Scientist: The target is Bud site selection protein 6 from Mycena: MVSGEHPRPRQFHRPCFLSTMSSKQPRPGDVPTAVRNLLESTKQLPDALRRWGYGEASESDVSDVYVAVGTDFNTMVQAFAVHRIDLSDLHSVPNDLRAVLEQCLAEDPTPQVLASFMPDLRAVLVRLLRGLQARQDAWQRAKAAMGSGGSPGGHDYR

The starting minibinder is: MSEKEREKEKERERLKKEMKRLEKKLEEVEKEDKKAGSVLTKLELMMKMIEIILKQIEVVVQSLQ

Modelled complex:
Amino acid sequence: MVSGEHPRPRQFHRPCFLSTMSSKQPRPGDVPTAVRNLLESTKQLPDALRRWGYGEASESDVSDVYVAVGTDFNTMVQAFAVHRIDLSDLHSVPNDLRAVLEQCLAEDPTPQVLASFMPDLRAVLVRLLRGLQARQDAWQRAKAAMGSGGSPGGHDYR
Amino acid sequence: MSEKEREKEKERERLKKEMKRLEKKLEEVEKEDKKAGSVLTKLELMMKMIEIILKQIEVVVQSLQ
């Protein structure tokens, strides 16, 4: 739970509801839910950045989004790992995303500053796209193995 | 090839074409002007390009369902 740090009297409650608002916590190995959650958090970036660049949102409005993206990314990596699908070529994506956005947010919130960081943001998202594209076949094979019923005999897979 | 796979391929190709169109338009804007109005036009094109990439990611996410 995160609250504003402003010493304004009369605003004692609380809190930004971070993870309870929209996304479900995927169970281990639930790739479909994990990638959907990542997509939903990542889709919040354009509007948050646009509002920041026009002075209509705070730095924390943007940082809450990329914190959520980083969390969802890591959850996705763990979900794929249950099926032995490695995403190591994407390891730097959450850190690179954070670096681009933190550098942007350290500047004045103007359309000019925002525009200057869009190529770097685009490059990070293209890497995410390519990495996920590269795993489509591996996931289809893992999914087919679960449907055969002779696959992992683990707890929920019986 | 299934009909669902054909539909996803058509959407993938459509998004590739739209991305290329926006890239060309962005190049034209960059050549024409460095004024404040040009910055807003450039920003809007760049934001549309980001949105296209997110739609491309969405197509991949659908294939991962």

Structures and outcomes alike come from a prediction model, with nothing measured in a lab.

What does p.Ile50Leu + p.Leu54His + p.Val61Ala + p.Leu64Lys do to the binder?

Colleague: It underperforms badly in silico, with no reliable placement on the target. These second-helix positions originally meet target residues including Leu121, Pro46, Val35 and Trp139. Adding polar groups and shrinking Val61 plausibly spoils that greasy fit.

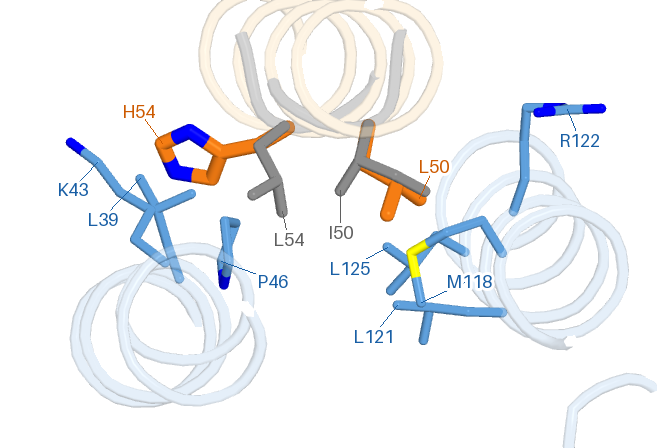
The variant is overlaid on the earlier pose, showing p.Leu54His + p.Ile50Leu near target Pro46 and Leu125, with old side chains gray, new ones orange and target residues blue. Here and below, any dashes link polar atoms that lie close in one sampled model; the text goes by what most predictions agree on, which may be fewer bonds.

Scientist: And p.Ile53Glu + p.Leu64Thr + p.Gln65Phe?

Colleague: That is a poorer predicted binder. Glu53 forms a salt bridge with target Arg122, and Phe65 reaches target Val35 and Phe80, which Thr64 gives up. Gln65's hydrogen bonds also go, and the new contacts apparently don't compensate.

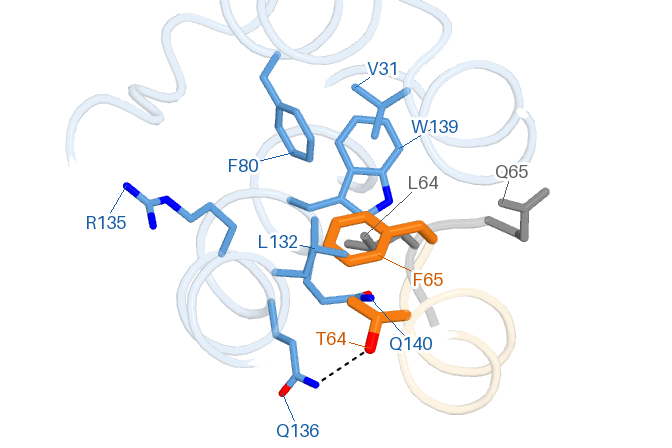
Here p.Gln65Phe + p.Leu64Thr appear with target Phe80, Gln136 and Trp139.

Scientist: What about p.Leu43Tyr + p.Ser63Gln + p.Leu64Gln + p.Gln65Trp?

Colleague: It is a far poorer predicted binder, and its position is uncertain. Leu43 originally rests against target Pro111 and Leu114, and Ser63 hydrogen-bonds to target Gln136. Tyrosine may crowd the first site, while glutamine makes position 64 polar.

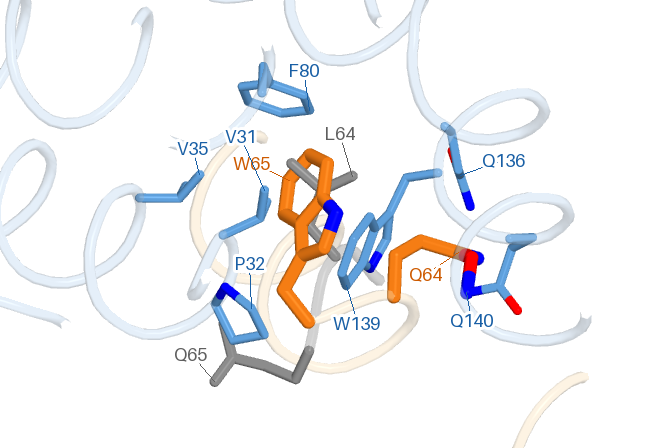
The edits p.Leu64Gln + p.Gln65Trp are drawn with target Val35, Phe80 and Trp139.

Scientist: How does p.Val39Lys + p.Leu43Met + p.Glu58Met + p.Leu64Ser fare?

Colleague: It underperforms heavily in silico, without a trustworthy pose. The edits remove Glu58's salt bridge to target Lys43 and put a charge where Val39 meets target Gln112. Losing hydrophobic Leu64 is the common suspect so far, though never isolated.

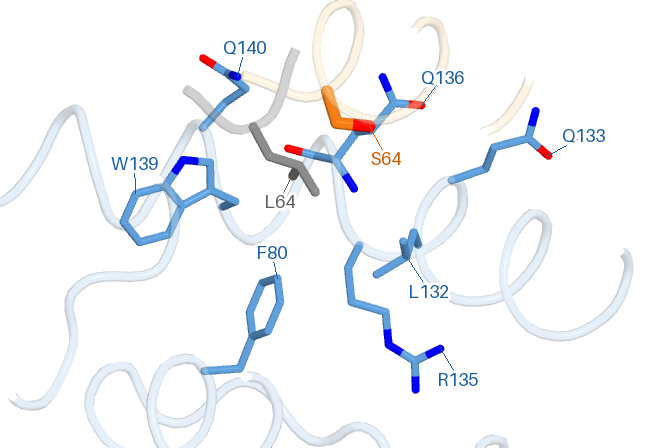
Overlaid on the earlier pose, p.Leu64Ser is shown with target Phe80 and Trp139.

Scientist: Next is p.Glu32Asp + p.Met46Gln + p.Met47Phe + p.Glu51Asp.

Colleague: This outperforms the start in silico and becomes the parent sequence. Phe47 keeps methionine's contacts with target Pro46, Arg50 and Met118 and adds Leu114. Gln46 trades some packing for a hydrogen bond to target Ala115's backbone. Asp51 withdraws, losing a salt bridge to target Arg50 but also possible repulsion from target Asp47. Loop residue 32 makes no lasting contact. Any of these could contribute.

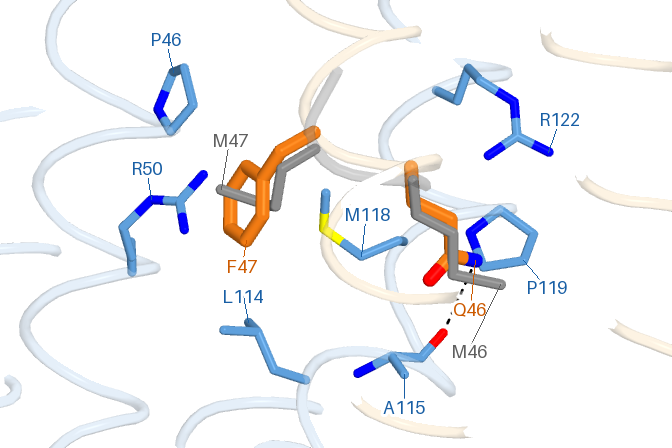
The edits p.Met47Phe + p.Met46Gln appear with target Leu114, Ala115 and Met118.

Scientist: Then p.Lys16Glu + p.Lys17Arg + p.Leu40Lys?

Colleague: It is a better predicted binder, so all three edits join the parent sequence. On the first helix, Glu16 gains a salt bridge to target Arg130, while Arg17 stays unengaged. Lys40 loses leucine's contact with target Pro111 and just grazes Tyr54, and Phe47 adds target Leu49. Removing a positive charge near Arg130 may help.

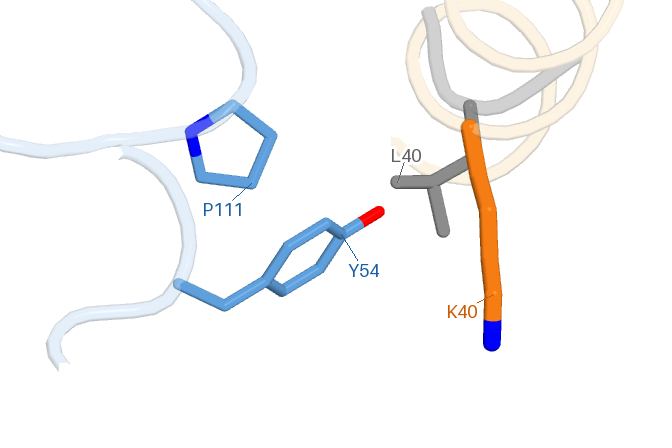
The edit p.Leu40Lys is drawn with target Tyr54 and Pro111.

Scientist: What happens with p.Glu16Lys + p.Arg21Glu + p.Gln46Glu + p.Phe47Glu?

Colleague: It underperforms the parent sequence by a wide margin in silico. Glu46 pairs with target Arg122, but the Arg130 bridge disappears, and of Phe47's partners Glu47 keeps only Arg50. Residue 21 stays clear. A charge in that largely hydrophobic patch is probably costly.

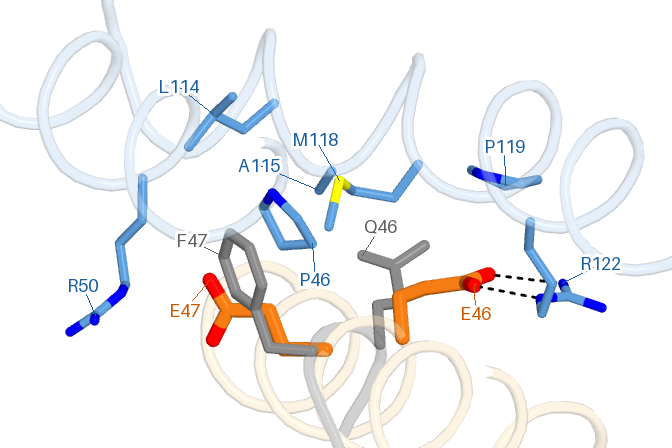
Here p.Phe47Glu + p.Gln46Glu are shown with target Arg50, Met118 and Arg122.

Scientist: And p.Lys8Arg + p.Asp33Glu + p.Lys55Gln?

Colleague: The variant is a poorer predicted binder. None of these positions steadily touches the target before or after, so contacts don't explain it.

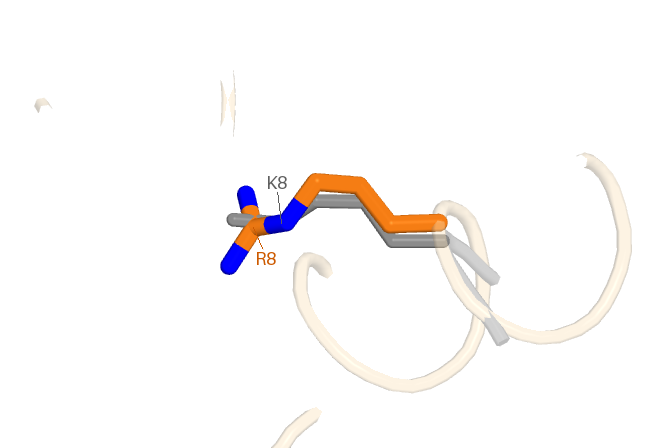
The edit p.Lys8Arg is shown, with no target residue near enough to draw.

Scientist: What of p.Glu16Tyr + p.Leu43Val + p.Leu54Phe?

Colleague: It matches the parent sequence in silico and isn't kept. Phe54 adds target Leu125, while the smaller Val43 loses target Tyr54 and Leu114. Tyr16 drops the Arg130 bridge, which therefore seems dispensable.

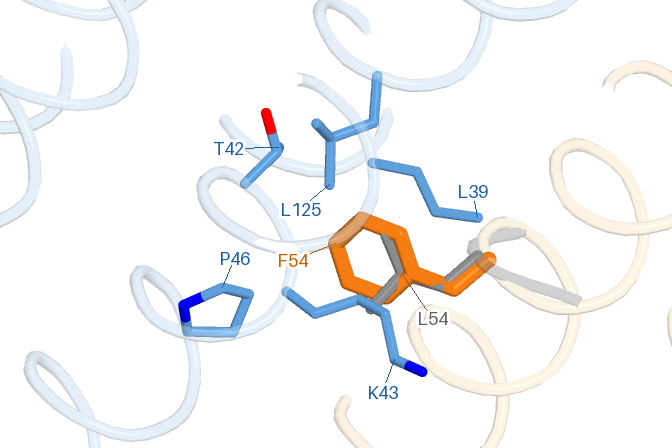
The edit p.Leu54Phe appears with target Leu39, Pro46 and Leu125.

Scientist: How about p.Gln46Gly + p.Phe47Met + p.Gln56Met + p.Gln65Asn?

Colleague: That underperforms in silico. Gly46 loses the hydrogen bond to target Ala115 and may loosen the helix, and Met47 misses target Leu49. Residues 56 and 65 keep their contacts, which points tentatively to the first two edits.

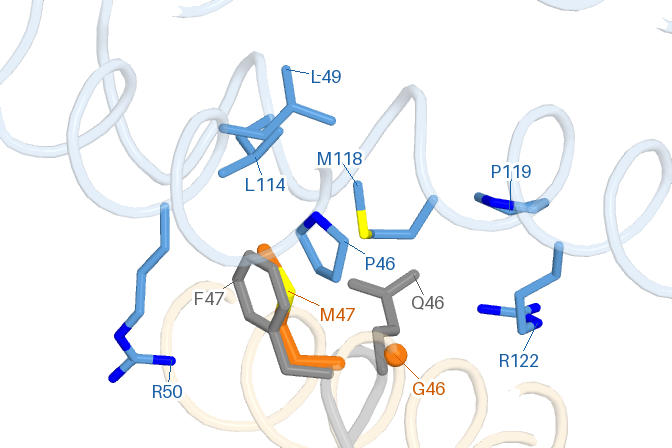
The edits p.Phe47Met + p.Gln46Gly are drawn with target Leu49 and Met118.

Scientist: And p.Met49Asp + p.Val60Tyr + p.Val61Asp + p.Gln65Trp?

Colleague: It is a poorer predicted binder. Asp49 and Asp61 bridge to target Arg122 and Arg36, and both new aromatics add contacts. However, Asp61 loses target Leu39, and a charge beside target Val35 may cost more than the bridges return.

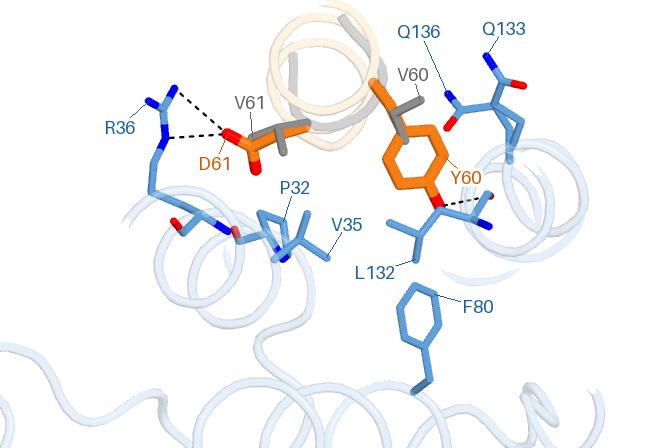
Here p.Val60Tyr + p.Val61Asp appear with target Val35, Arg36 and Leu132.

Scientist: What does p.Ile50Leu + p.Gln56Arg + p.Val61Leu + p.Leu64Lys give?

Colleague: Another variant that underperforms in silico. Leu50 and Leu61 find some different hydrophobic partners, and Arg56 still meets target Leu129. Lys64 abandons target Pro32, Val35 and Trp139, probably because its charge prefers water.

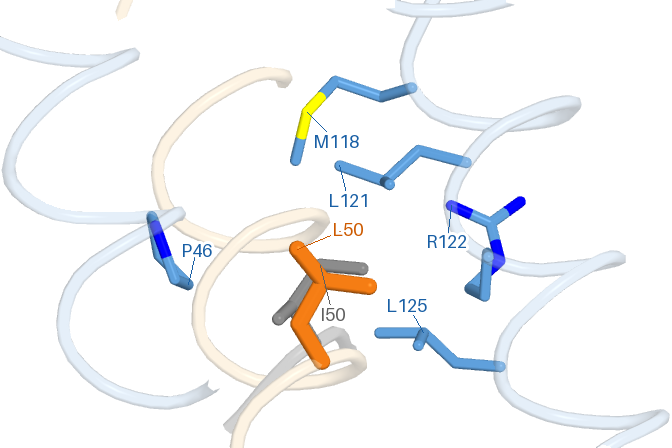
The edit p.Ile50Leu is shown with target Pro46, Met118 and Leu121.

Scientist: Next, p.Arg12Leu + p.Gln46Tyr + p.Gln65Ile?

Colleague: Predicted binding is about unchanged, and the parent sequence stays. Tyr46 exchanges its predecessor's hydrogen bond for contact with target Pro119, and Ile65 trades one for packing against target Pro32 and Arg36. Residue 12 remains marginal. Packing may substitute for these bonds.

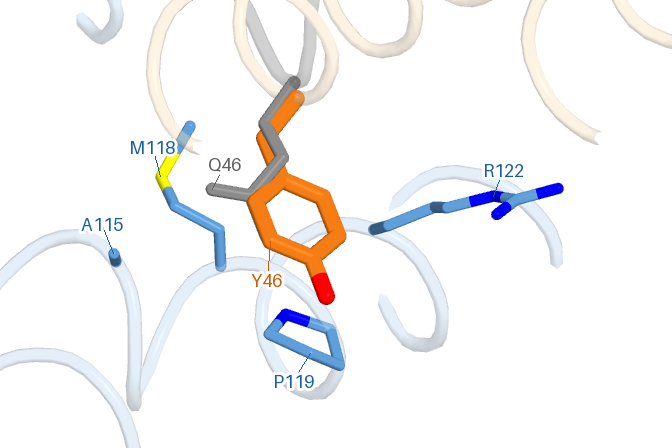
The edit p.Gln46Tyr is drawn with target Met118 and Pro119.

Scientist: And p.Glu16Lys + p.Lys31Glu + p.Lys42Ala + p.Gln46Gly?

Colleague: This underperforms in silico. Gly46 only brushes target Met118, Ala42 loses a faint contact with target Ala115, and residue 31 stays clear. Lys16 breaks the bridge to target Arg130 and might be repelled by it.

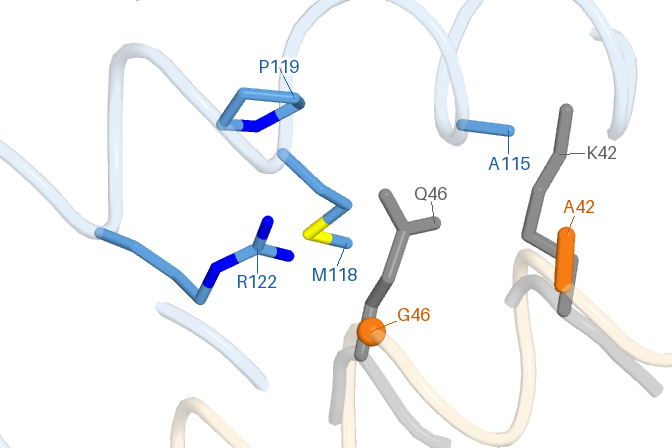
Here p.Gln46Gly + p.Lys42Ala are shown with target Ala115 and Met118.

Scientist: What about p.Val39Asn + p.Ile50Asp + p.Leu64Met?

Colleague: It is a poorer predicted binder. Met64 stays against target Val35 and Trp139, but Asn39 loses target Pro111, and Asp50 loses target Leu121 and Arg122. Making those two hydrophobic positions polar is the likelier cause.

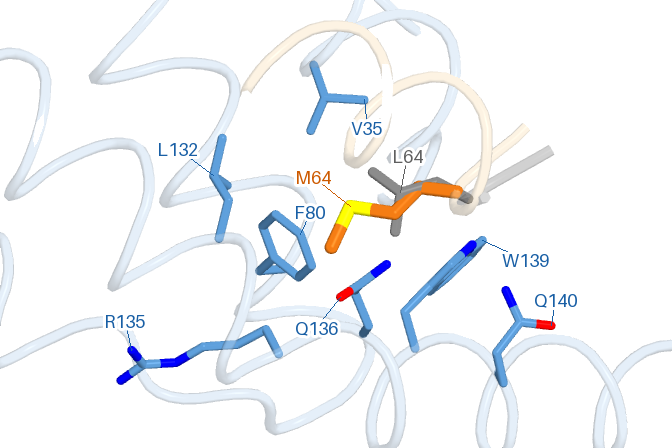
The edit p.Leu64Met appears with target Val35, Phe80 and Trp139.

Scientist: How does p.Glu16Val + p.Ile50Val + p.Val60Ala + p.Leu64Ile do?

Colleague: It is level with the parent sequence in silico and isn't adopted. Val16 loses the salt bridge, Val50 loses target Leu121 and Leu125, and Ala60 only skims the surface. Ile64 keeps target Trp139 and adds Phe80 and Leu132, perhaps compensating.

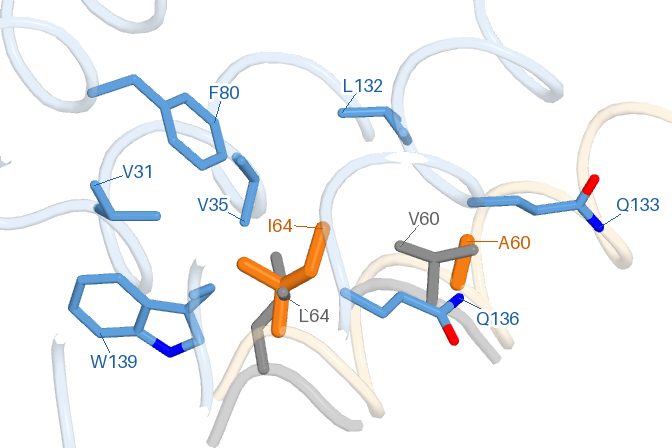
The edits p.Leu64Ile + p.Val60Ala are drawn with target Phe80, Leu132 and Trp139.

Scientist: And p.Arg12Tyr + p.Leu43Met + p.Ile50Ala + p.Leu54Ile?

Colleague: Predicted binding hardly moves, so the parent sequence stands. Ala50 keeps only target Arg122, but Ile54 picks up target Leu125, and Tyr12 hydrogen-bonds to target Arg130 and Gln133. Met43 retains most of leucine's contacts. Position 50 seems to tolerate shrinking in this company.

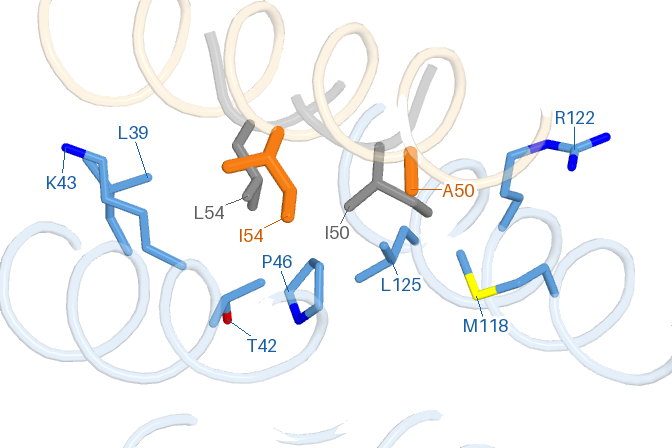
Here p.Leu54Ile + p.Ile50Ala appear with target Pro46, Arg122 and Leu125.

Scientist: What of p.Lys40Arg + p.Gln46Ser + p.Gln56Met?

Colleague: It underperforms in silico. Ser46 hydrogen-bonds to target Arg122 instead of Ala115, Arg40 leaves target Tyr54, and Met56 keeps target Leu129. These small shifts don't clearly explain the drop.

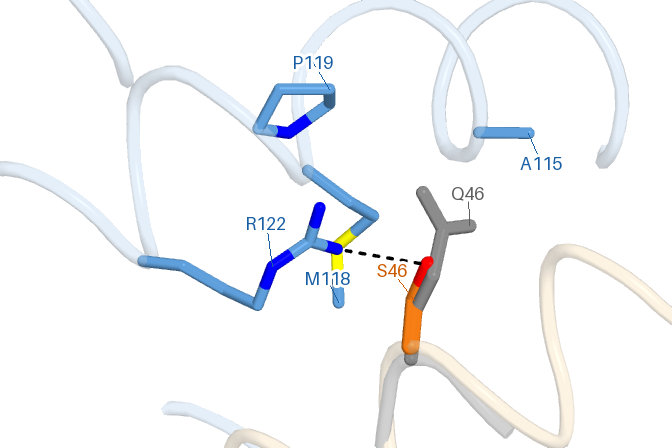
The edit p.Gln46Ser is shown with target Ala115, Met118 and Arg122.

Scientist: Which design comes out best?

Colleague: The one carrying p.Lys16Glu + p.Lys17Arg + p.Glu32Asp + p.Leu40Lys + p.Met46Gln + p.Met47Phe + p.Glu51Asp. It is a far better predicted binder than the start, with a confidently modelled interface: MSEKEREKEKERERLEREMKRLEKKLEEVEKDDKKAGSVKTKLELQFKMIDIILKQIEVVVQSLQ

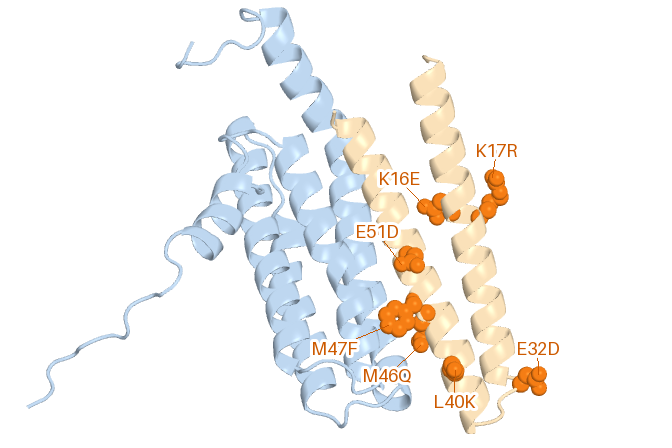
The final complex shows the target in pale blue, the binder in pale orange and the changed side chains as orange spheres.

Scientist: So what does this target want?

Colleague: The predictions favor a hydrophobic stripe along the binder's second helix, through positions 39, 43, 47, 50, 53, 54, 57, 60, 61 and 64. They favor phenylalanine at 47, against target Leu49, Leu114 and Met118, and leucine or isoleucine at 64, against target Val35 and Trp139. Positions 43, 50, 54 and 60 allow some variation in nonpolar size. At the edge, glutamine or tyrosine suits 46, and glutamate or an uncharged residue suits 16, near target Arg130.

They disfavor glycine or serine at 46, lysine at 16, and polar or charged replacements within the stripe, even those that gain salt bridges. Since every variant combines edits, each single-position preference is an inference.